Holo-[acyl-carrier-protein] synthase, here from Bacillales, is the enzyme that activates acyl carrier protein by attaching its phosphopantetheine arm. The site of interest spans helices, a short stretch of strand and a glycine-containing loop.

Target sequence: MIEGTGIDVIEIERVEKAGKRLAERVLTDMERQEFERLEGRRRWEYLAGRYCVKEAYAKANGTGIGTNVSFQDITTVRSENGRPYLTVRREARRLHVSISHTHDLACAQVIIES

Starting minibinder, 82 residues: SLAAIAKAAVEAGNAPKSEILEAFMELAENEDKEGMKALTEAASKVKQYREMAEDFEVVLFFKDLGMSPEDLVFFLKFVYLN

The two are predicted to dock like this:
């Protein structure tokens, strides 16, 4: 049963302008390790995508980030096949995630299934 | 105004970080974006407040994307009072 859906879109340039401090406050330790290995445009695409996932999850869950779930509770991980999957602290429901980029935008969708 | 008073306190360089944080949170609660921006800019020029000013920029980013005043304040409390 689908319990929620969320989508978020952001300009990659806005994320780049916010810079590494945004990464420090948004990314989990696991995500930060990958961010640090990336350089240039790929780095900011990565941060923008991960930010979008966390916001999309918050929308799907029906809450904002901060009062009920922090950025640090939400991690996007890559499987051995390179597919992203989403883990959220204290979340037992099945989660589905998709991430996409254009030249200028990052987008993510999250579906919560019971 | 709170923004003018807080800006002056920052520029003098003698205010404790907790006082500046409380002023910024009140500006956020009041949805005073211009006050938040002015305080952030002033704080970025003072060495002891520079890292805090960077976090204020992150909060302004969240505000521009529609995060509620309540969530902005809870984020700041989580970062600084935890």
């Amino acid at each position: 049963m689908i319990e929620g859906t969320g989508i978020d879109v952001i300009e990659i340039e806005r994320v780049e302008k916010a810079g590494k401090r945004l990464a420090e406050r948004v990314l989990t330790d696991m995500e930060r390790q990958e961010f640090e290995r990336l350089e240039g445009r790929r780095r900011w695409e990565y941060l923008a995508g991960r930010y979008c996932v966390k916001e999309a999850y918050a929308k799907a869950n029906g809450t904002g980030i901060g009062t009920n779930v922090s950025f640090q509770d939400i991690t996007t991980v890559r499987s051995e096949n390179g597919r992203p999957y989403l883990t959220v602290r204290r979340e037992a429901r099945r989660l589905h995630v998709s991430i996409s980029h254009t030249h200028d935008l990052a987008c993510a969708q999250v579906i919560i299934e019971s | 105004s709170l923004a003018a008073i807080a800006k002056a306190a920052v520029e003098a360089g003698n205010a404790p970080k907790s006082e500046i944080l409380e002023a910024f949170m009140e500006l956020a609660e009041n949805e005073d974006k211009e006050g938040m921006k002015a305080l952030t800019e002033a704080a970025s020029k003072v060495k002891q407040y520079r890292e805090m000013a960077e976090d204020f920029e992150v909060v302004l980013f969240f505000k521009d994307l529609g995060m509620s005043p309540e969530d902005l304040v809870f984020f700041l409390k989580f970062v600084y009072l935890n």

The complexes are computer models, and every binding outcome is predicted rather than measured. Each variant mutates the binder and is compared with the baseline, the best design so far.

## Variant 1: Positions 51, 67 and 79

True or false: changing glutamate 51 to aspartate, methionine 67 to isoleucine and valine 79 to serine costs some binding.

Result: True, predicted binding drops. The mutations sit in helix 4, the following loop and helix 5, respectively. Neither this variant nor the start docks reliably, so contacts cannot assign blame.

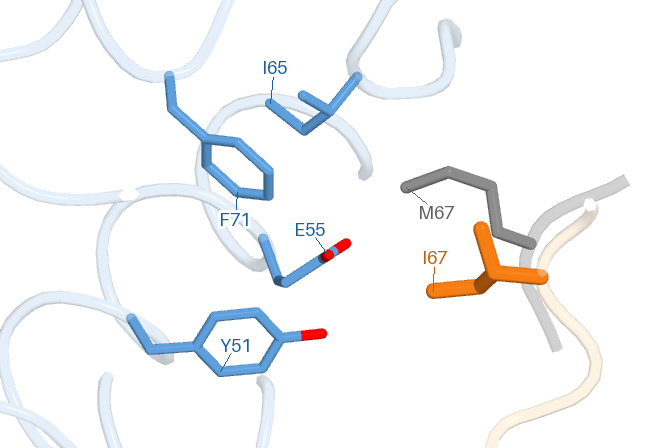
Methionine 67 (old side chain, gray) to isoleucine (new, orange), with target Tyr51, Glu55, Ile65 and Phe71 in blue. Each close-up shows one of several predicted models, with close polar atoms joined by dashes; the discussion ignores those that don't recur across predictions.

## Variant 2: Position 62

Consider phenylalanine 62 to aspartate. Does it raise, lower or preserve binding?

Result: It lowers predicted binding. Helix 4 trades an aromatic ring for a small charged group. Losing nonpolar surface may matter, but there is no dependable pose to confirm it.

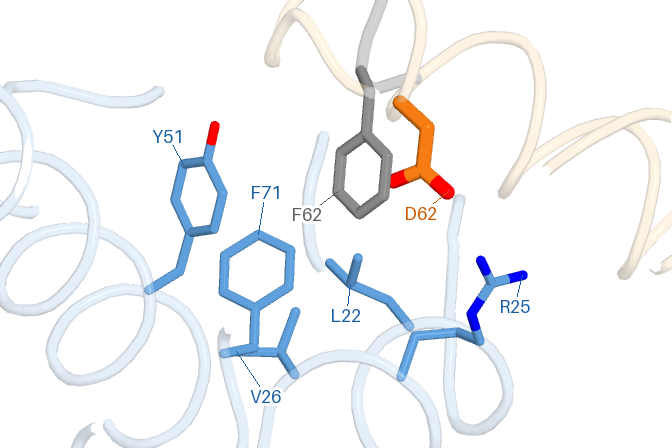
Phenylalanine 62 to aspartate, with target Leu22, Arg25, Val26, Tyr51 and Phe71.

## Variant 3: Position 64

What's the binding verdict on aspartate 64 to asparagine?

Result: Unfavorable, with weaker predicted binding. This removes a negative charge from helix 4 while keeping the side chain's size. With the binder's placement uncertain, the cause is unclear.

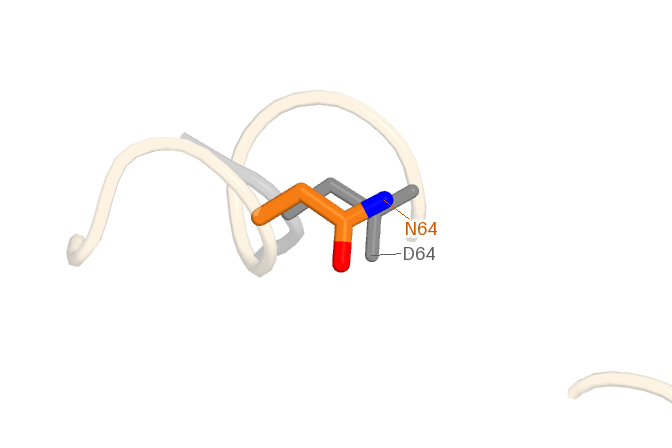
Aspartate 64 to asparagine, with the old binder overlaid on the new pose and no target residue near enough to draw.

## Variant 4: Positions 54, 58 and 75

Does changing glutamate 54 to glutamine, valine 58 to isoleucine and phenylalanine 75 to tyrosine cost us anything?

Result: Yes, modelled binding falls. Helix 4 loses a charge and gains a little bulk, while helix 5 gains a hydroxyl. These effects cannot be separated, and the docking remains unsettled.

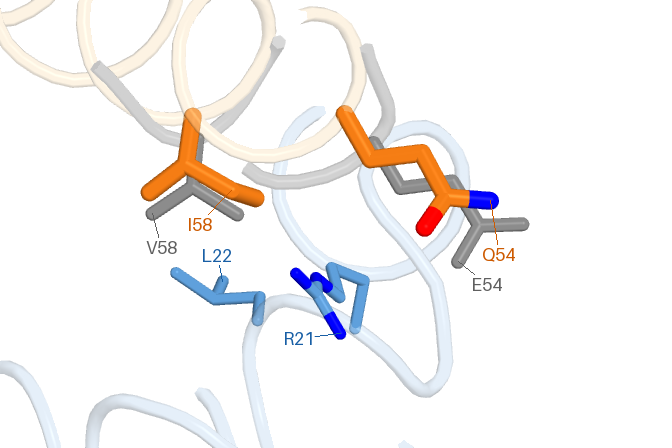
Valine 58 to isoleucine and glutamate 54 to glutamine, with target Arg21 and Leu22.

## Variant 5: Position 62

True or false: phenylalanine 62 to serine weakens binding.

Result: True, according to the prediction. Again there are no trustworthy contacts. Since neutral serine and charged aspartate both do worse here, losing the ring is a likelier explanation than charge alone.

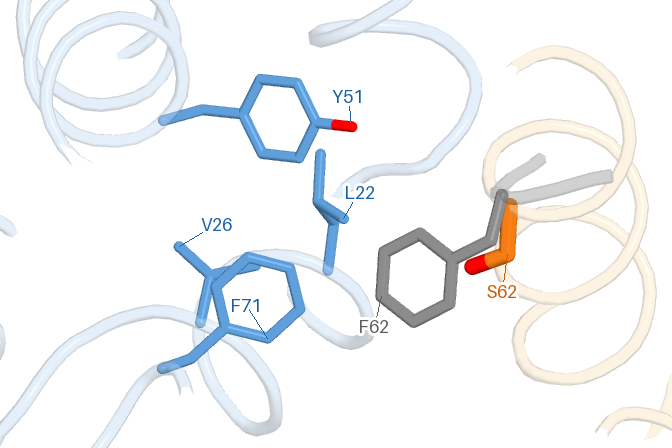
Phenylalanine 62 to serine, with target Leu22, Val26, Tyr51 and Phe71.

## Variant 6: Positions 54, 67 and 79

Consider glutamate 54 to isoleucine, methionine 67 to leucine and valine 79 to leucine. Does binding rise, fall or hold?

Result: It is predicted to fall. Helix 4, the loop and helix 5 each receive a branched nonpolar side chain, but no reliable pose emerges to explain the loss. The start remains the baseline.

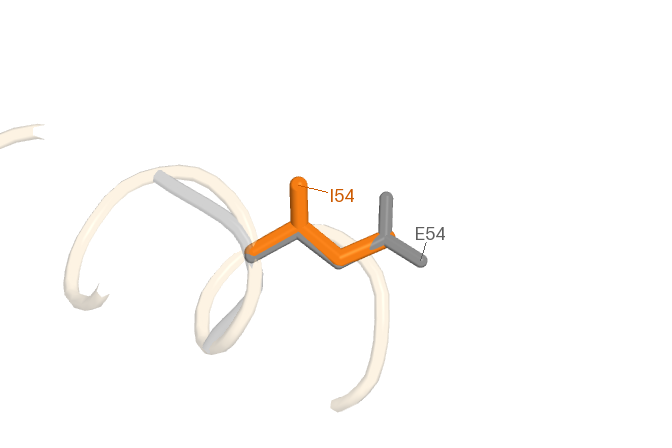
Glutamate 54 to isoleucine, with the old binder overlaid on the new pose and no target residue within drawing range.

## Variant 7: Position 71

What's the verdict on aspartate 71 to asparagine?

Result: Favorable, with far stronger predicted binding. The binder now docks convincingly. Its Asn71, on helix 5, hydrogen-bonds to the backbone of target Ile65 and rests against target Gly66.

An amide can donate a hydrogen bond, which a carboxylate cannot, and is easier to bury. That plausibly suits the exposed backbone of this target loop. This variant becomes the baseline.

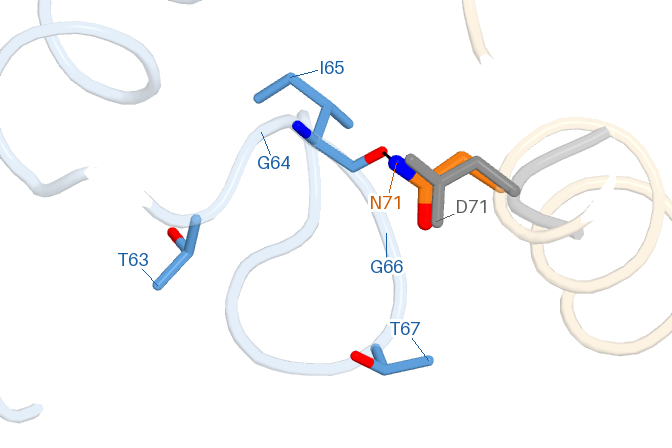
Aspartate 71 to asparagine, with target residues Thr63 through Thr67.

## Variant 8: Position 74

Does phenylalanine 74 to glycine cost us any binding?

Result: No, predicted binding improves, and we keep the glycine. The helix 5 ring lies against target Gly66 and Thr67, which glycine only grazes. Binder Asn71 swaps its hydrogen bond from target Ile65 to Thr67, and binder Phe78 reaches target Gln72. Removing bulk may let the helix settle better against the loop.

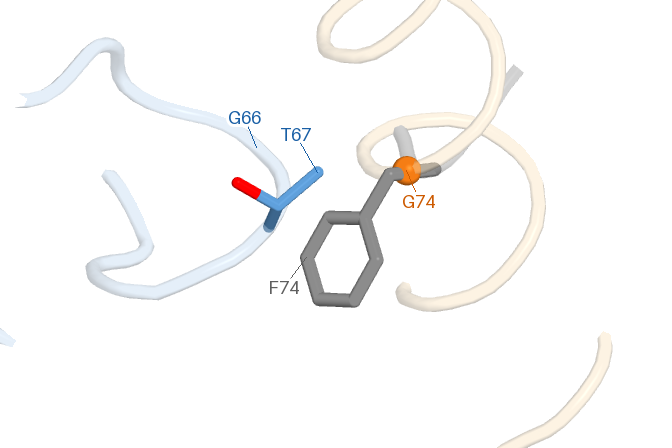
Phenylalanine 74 to glycine, with target Gly66 and Thr67.

## Variant 9: Position 67

True or false: methionine 67 to tryptophan costs the binder some grip.

Result: False; predicted binding gains greatly. From the binder's loop, methionine only brushes target Glu55, Ile65 and Phe71. Tryptophan presses against all three and hydrogen-bonds to target Tyr51 and Glu55.

Its broad ring and NH donor seem to suit this partly polar patch, outweighing some lost packing by binder Phe61 and Phe62. Trp67 joins the baseline.

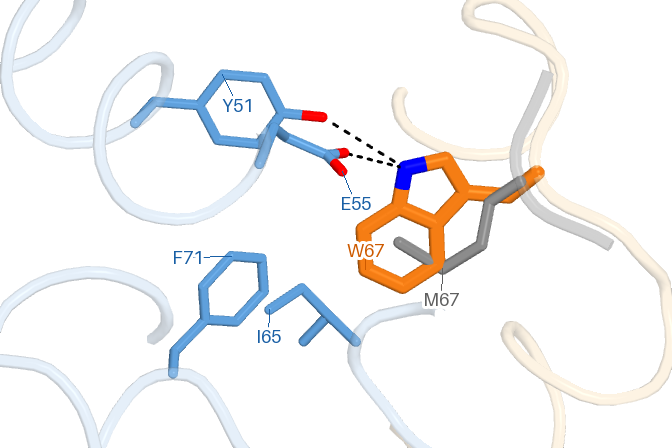
Methionine 67 to tryptophan, with target Tyr51, Glu55, Ile65 and Phe71.

## Variant 10: Position 55

Consider aspartate 55 to glutamate. Does it raise, lower or preserve binding?

Result: It sharply lowers predicted binding. Either acid on helix 4 forms salt bridges with target Arg21 and Arg25. However, binder Glu51 loses its hydrogen bond to target Arg21, and binder Phe62 and Trp67 lose contact with target Tyr51, even as binder Phe61 gains packing. The extra methylene may push the helix out of position.

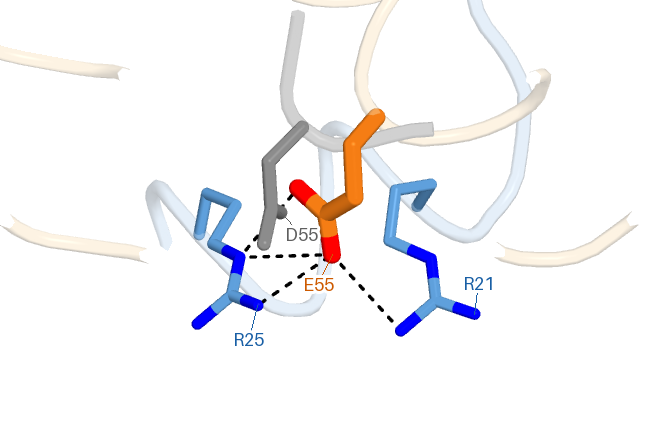
Aspartate 55 to glutamate, with target Arg21 and Arg25.

## Variant 11: Position 51

What's the binding verdict on glutamate 51 to aspartate alone?

Result: Indifferent, with no real predicted change. This helix 4 position keeps its backbone hydrogen bond with target Arg21, which may be why side-chain length matters little. The baseline retains glutamate.

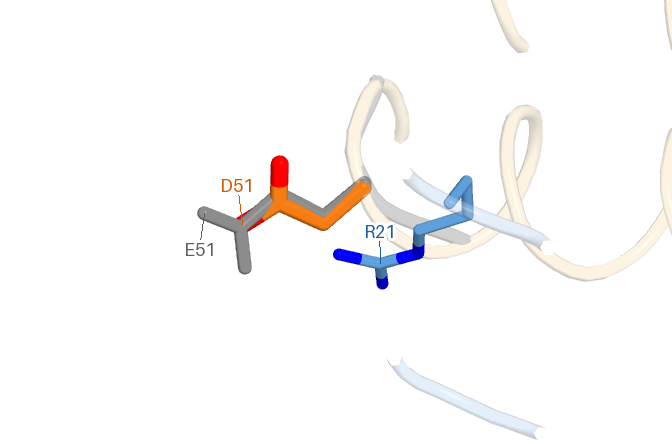
Glutamate 51 to aspartate, with target Arg21.

## Variant 12: Position 71

Does changing asparagine 71 to aspartate cost anything in the current baseline?

Result: Yes, computed binding weakens. Asparagine nestles against target Gly64 and Ile65, whereas aspartate scarcely reaches the latter, and binder Glu70 loses contact with target Thr67. This target loop again appears to prefer the neutral amide, so asparagine stays.

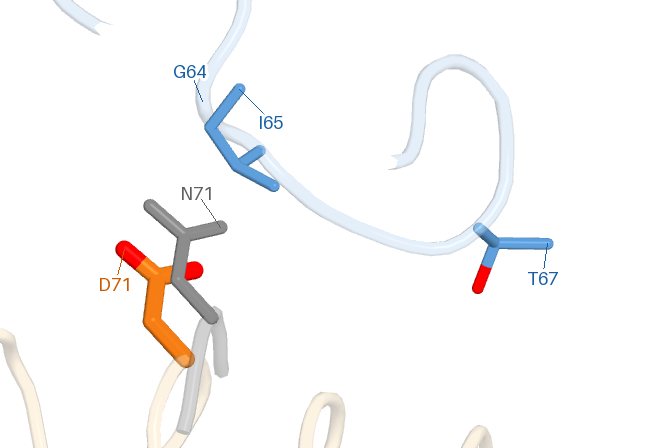
Asparagine 71 to aspartate, with target Gly64, Ile65 and Thr67.

## Variant 13: Positions 58, 65 and 78

True or false: valine 58 to leucine, leucine 65 to arginine and phenylalanine 78 to glutamine together cost binding.

Result: False; predicted binding rises. On helix 4, Leu58 keeps valine's contacts with target Arg21 and Leu22 and adds Arg25. The old Leu65 lies against target Ile10, Arg14 and Tyr51. Arginine there adds a salt bridge to target Asp8 and hydrogen bonds to target Tyr51 and the Val9 backbone, but puts its positive charge near target Arg14.

On helix 5, Gln78 retains contact with target Ser70, adds Gly66 and hydrogen-bonds to the target's Val69 backbone. All three mutations carry forward, though this comparison cannot divide the credit.

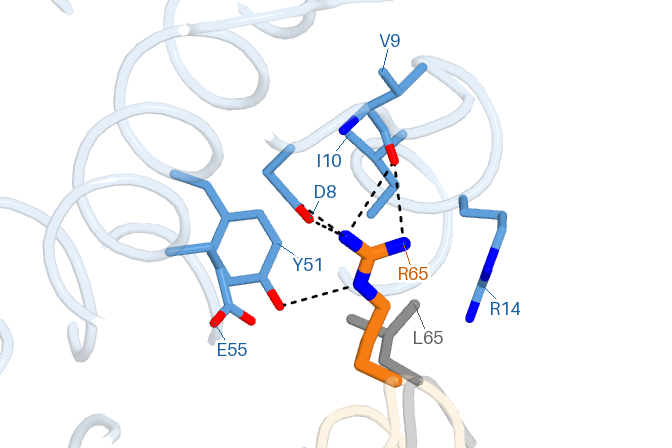
Leucine 65 to arginine, with target Asp8, Val9, Ile10, Arg14, Tyr51 and Glu55.

## Variant 14: Positions 55, 61 and 62

Consider aspartate 55 to tyrosine, phenylalanine 61 to leucine and phenylalanine 62 to proline. Does binding rise, fall or hold?

Result: Predicted binding falls steeply, and the docking becomes unreliable. Gone are the acid that pairs with target Arg21 and Arg25 and two rings that meet target Leu22 and Tyr51. Proline may also distort helix 4. Any of these could contribute.

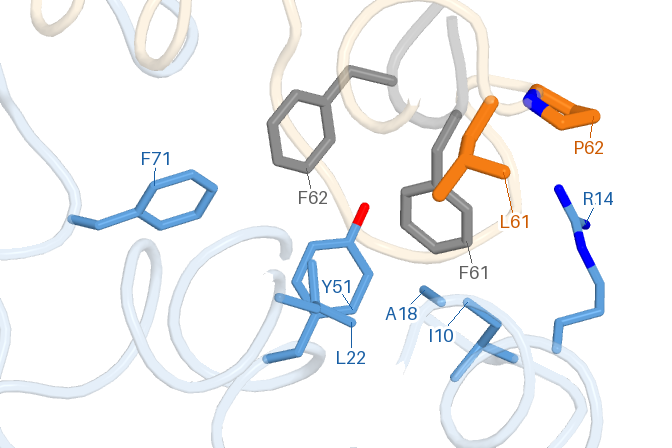
Phenylalanine 61 to leucine and phenylalanine 62 to proline, overlaid on the earlier pose, with target Ile10, Arg14, Ala18, Leu22, Tyr51 and Phe71.

## Variant 15: Position 65

What's the verdict on returning arginine 65 to leucine?

Result: Indifferent; modelled binding is about the same. Leucine touches target Ile10 and Tyr51, giving up arginine's polar bonds but also its possible repulsion from target Arg14. Those effects may cancel, suggesting that variant 13 owes its gain to Leu58, Gln78 or both. The baseline keeps arginine.

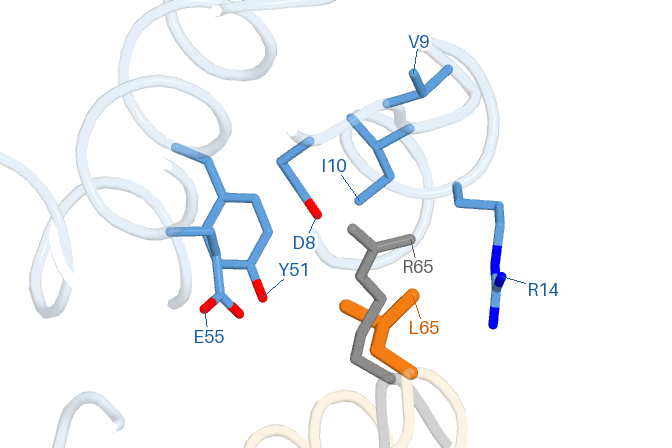
Arginine 65 to leucine, with target Asp8, Val9, Ile10, Arg14, Tyr51 and Glu55.

## Variant 16: Position 58

Does leucine 58 to phenylalanine cost us anything?

Result: Yes, predicted binding declines. Both side chains contact target Arg21, Leu22 and Arg25, but binder Phe61 loses its hold on target Ala18 and Leu22. The larger, stiffer ring may crowd its neighbour one helical turn away.

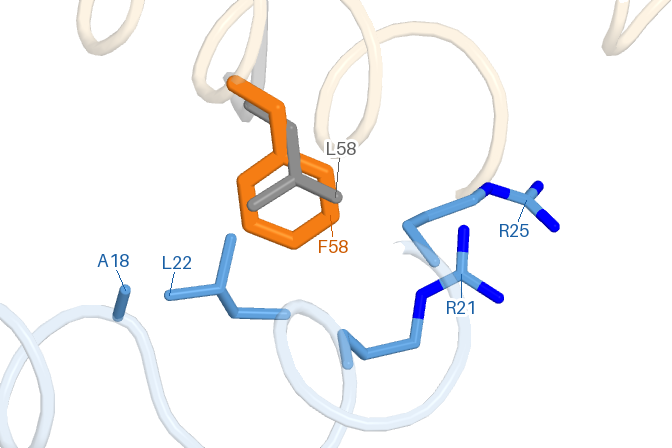
Leucine 58 to phenylalanine, with target Ala18, Arg21, Leu22 and Arg25.

## Variant 17: Position 61

True or false: phenylalanine 61 to methionine sacrifices some binding.

Result: False; predicted binding holds. The ring contacts target Ile10, Arg14, Ala18, Leu22 and Tyr51, of which methionine keeps only Arg14. Binder Arg65 may compensate, gaining packing against target Tyr51 and a salt bridge to target Glu55. The baseline is unchanged.

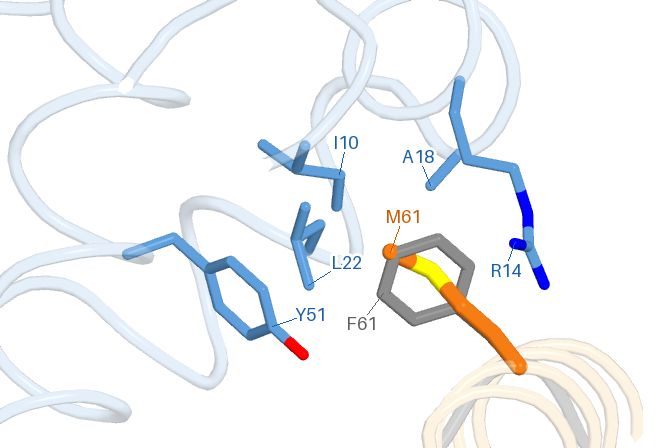
Phenylalanine 61 to methionine, with target Ile10, Arg14, Ala18, Leu22 and Tyr51.

## What this target wants

The best design is variant 13, with a confidently modelled interface and far better predicted binding than the start. Its new residues are Leu58, Arg65, Trp67, Asn71, Gly74 and Gln78.

Final sequence: SLAAIAKAAVEAGNAPKSEILEAFMELAENEDKEGMKALTEAASKVKQYREMAEDFELVLFFKDRGWSPENLVGFLKQVYLN

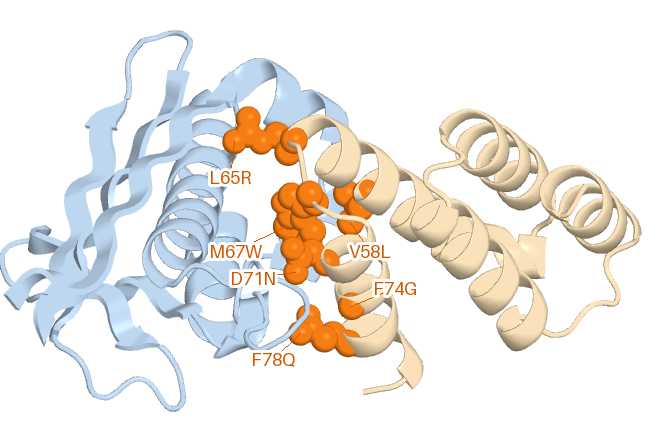
The final complex, with the target pale blue, the binder pale orange and side chains that differ from the start as orange spheres.

Along binder helix 4, the predictions favor acids followed by nonpolar side chains. Asp55 pairs with target Arg21 and Arg25, and binder Glu54 also reaches the former. Binder Leu58 and Phe62 cover the area around target Leu22. In the binder's loop, they favor tryptophan at 67, combining broad packing with a hydrogen bond to target Glu55.

On helix 5, they favor neutral asparagine at 71 and glycine over phenylalanine at 74, both facing the target's loop. Binder Gln78 also bonds to that loop's backbone, though it is never tested alone, while binder Phe75 and Val79 lie against target Arg25.

Some binder positions have latitude: 51 accepts aspartate, 61 methionine and 65 leucine. The predictions argue against aspartate at 71, small polar residues at 62, phenylalanine at 58 and, especially, lengthening the acid at 55, even when its salt bridges survive.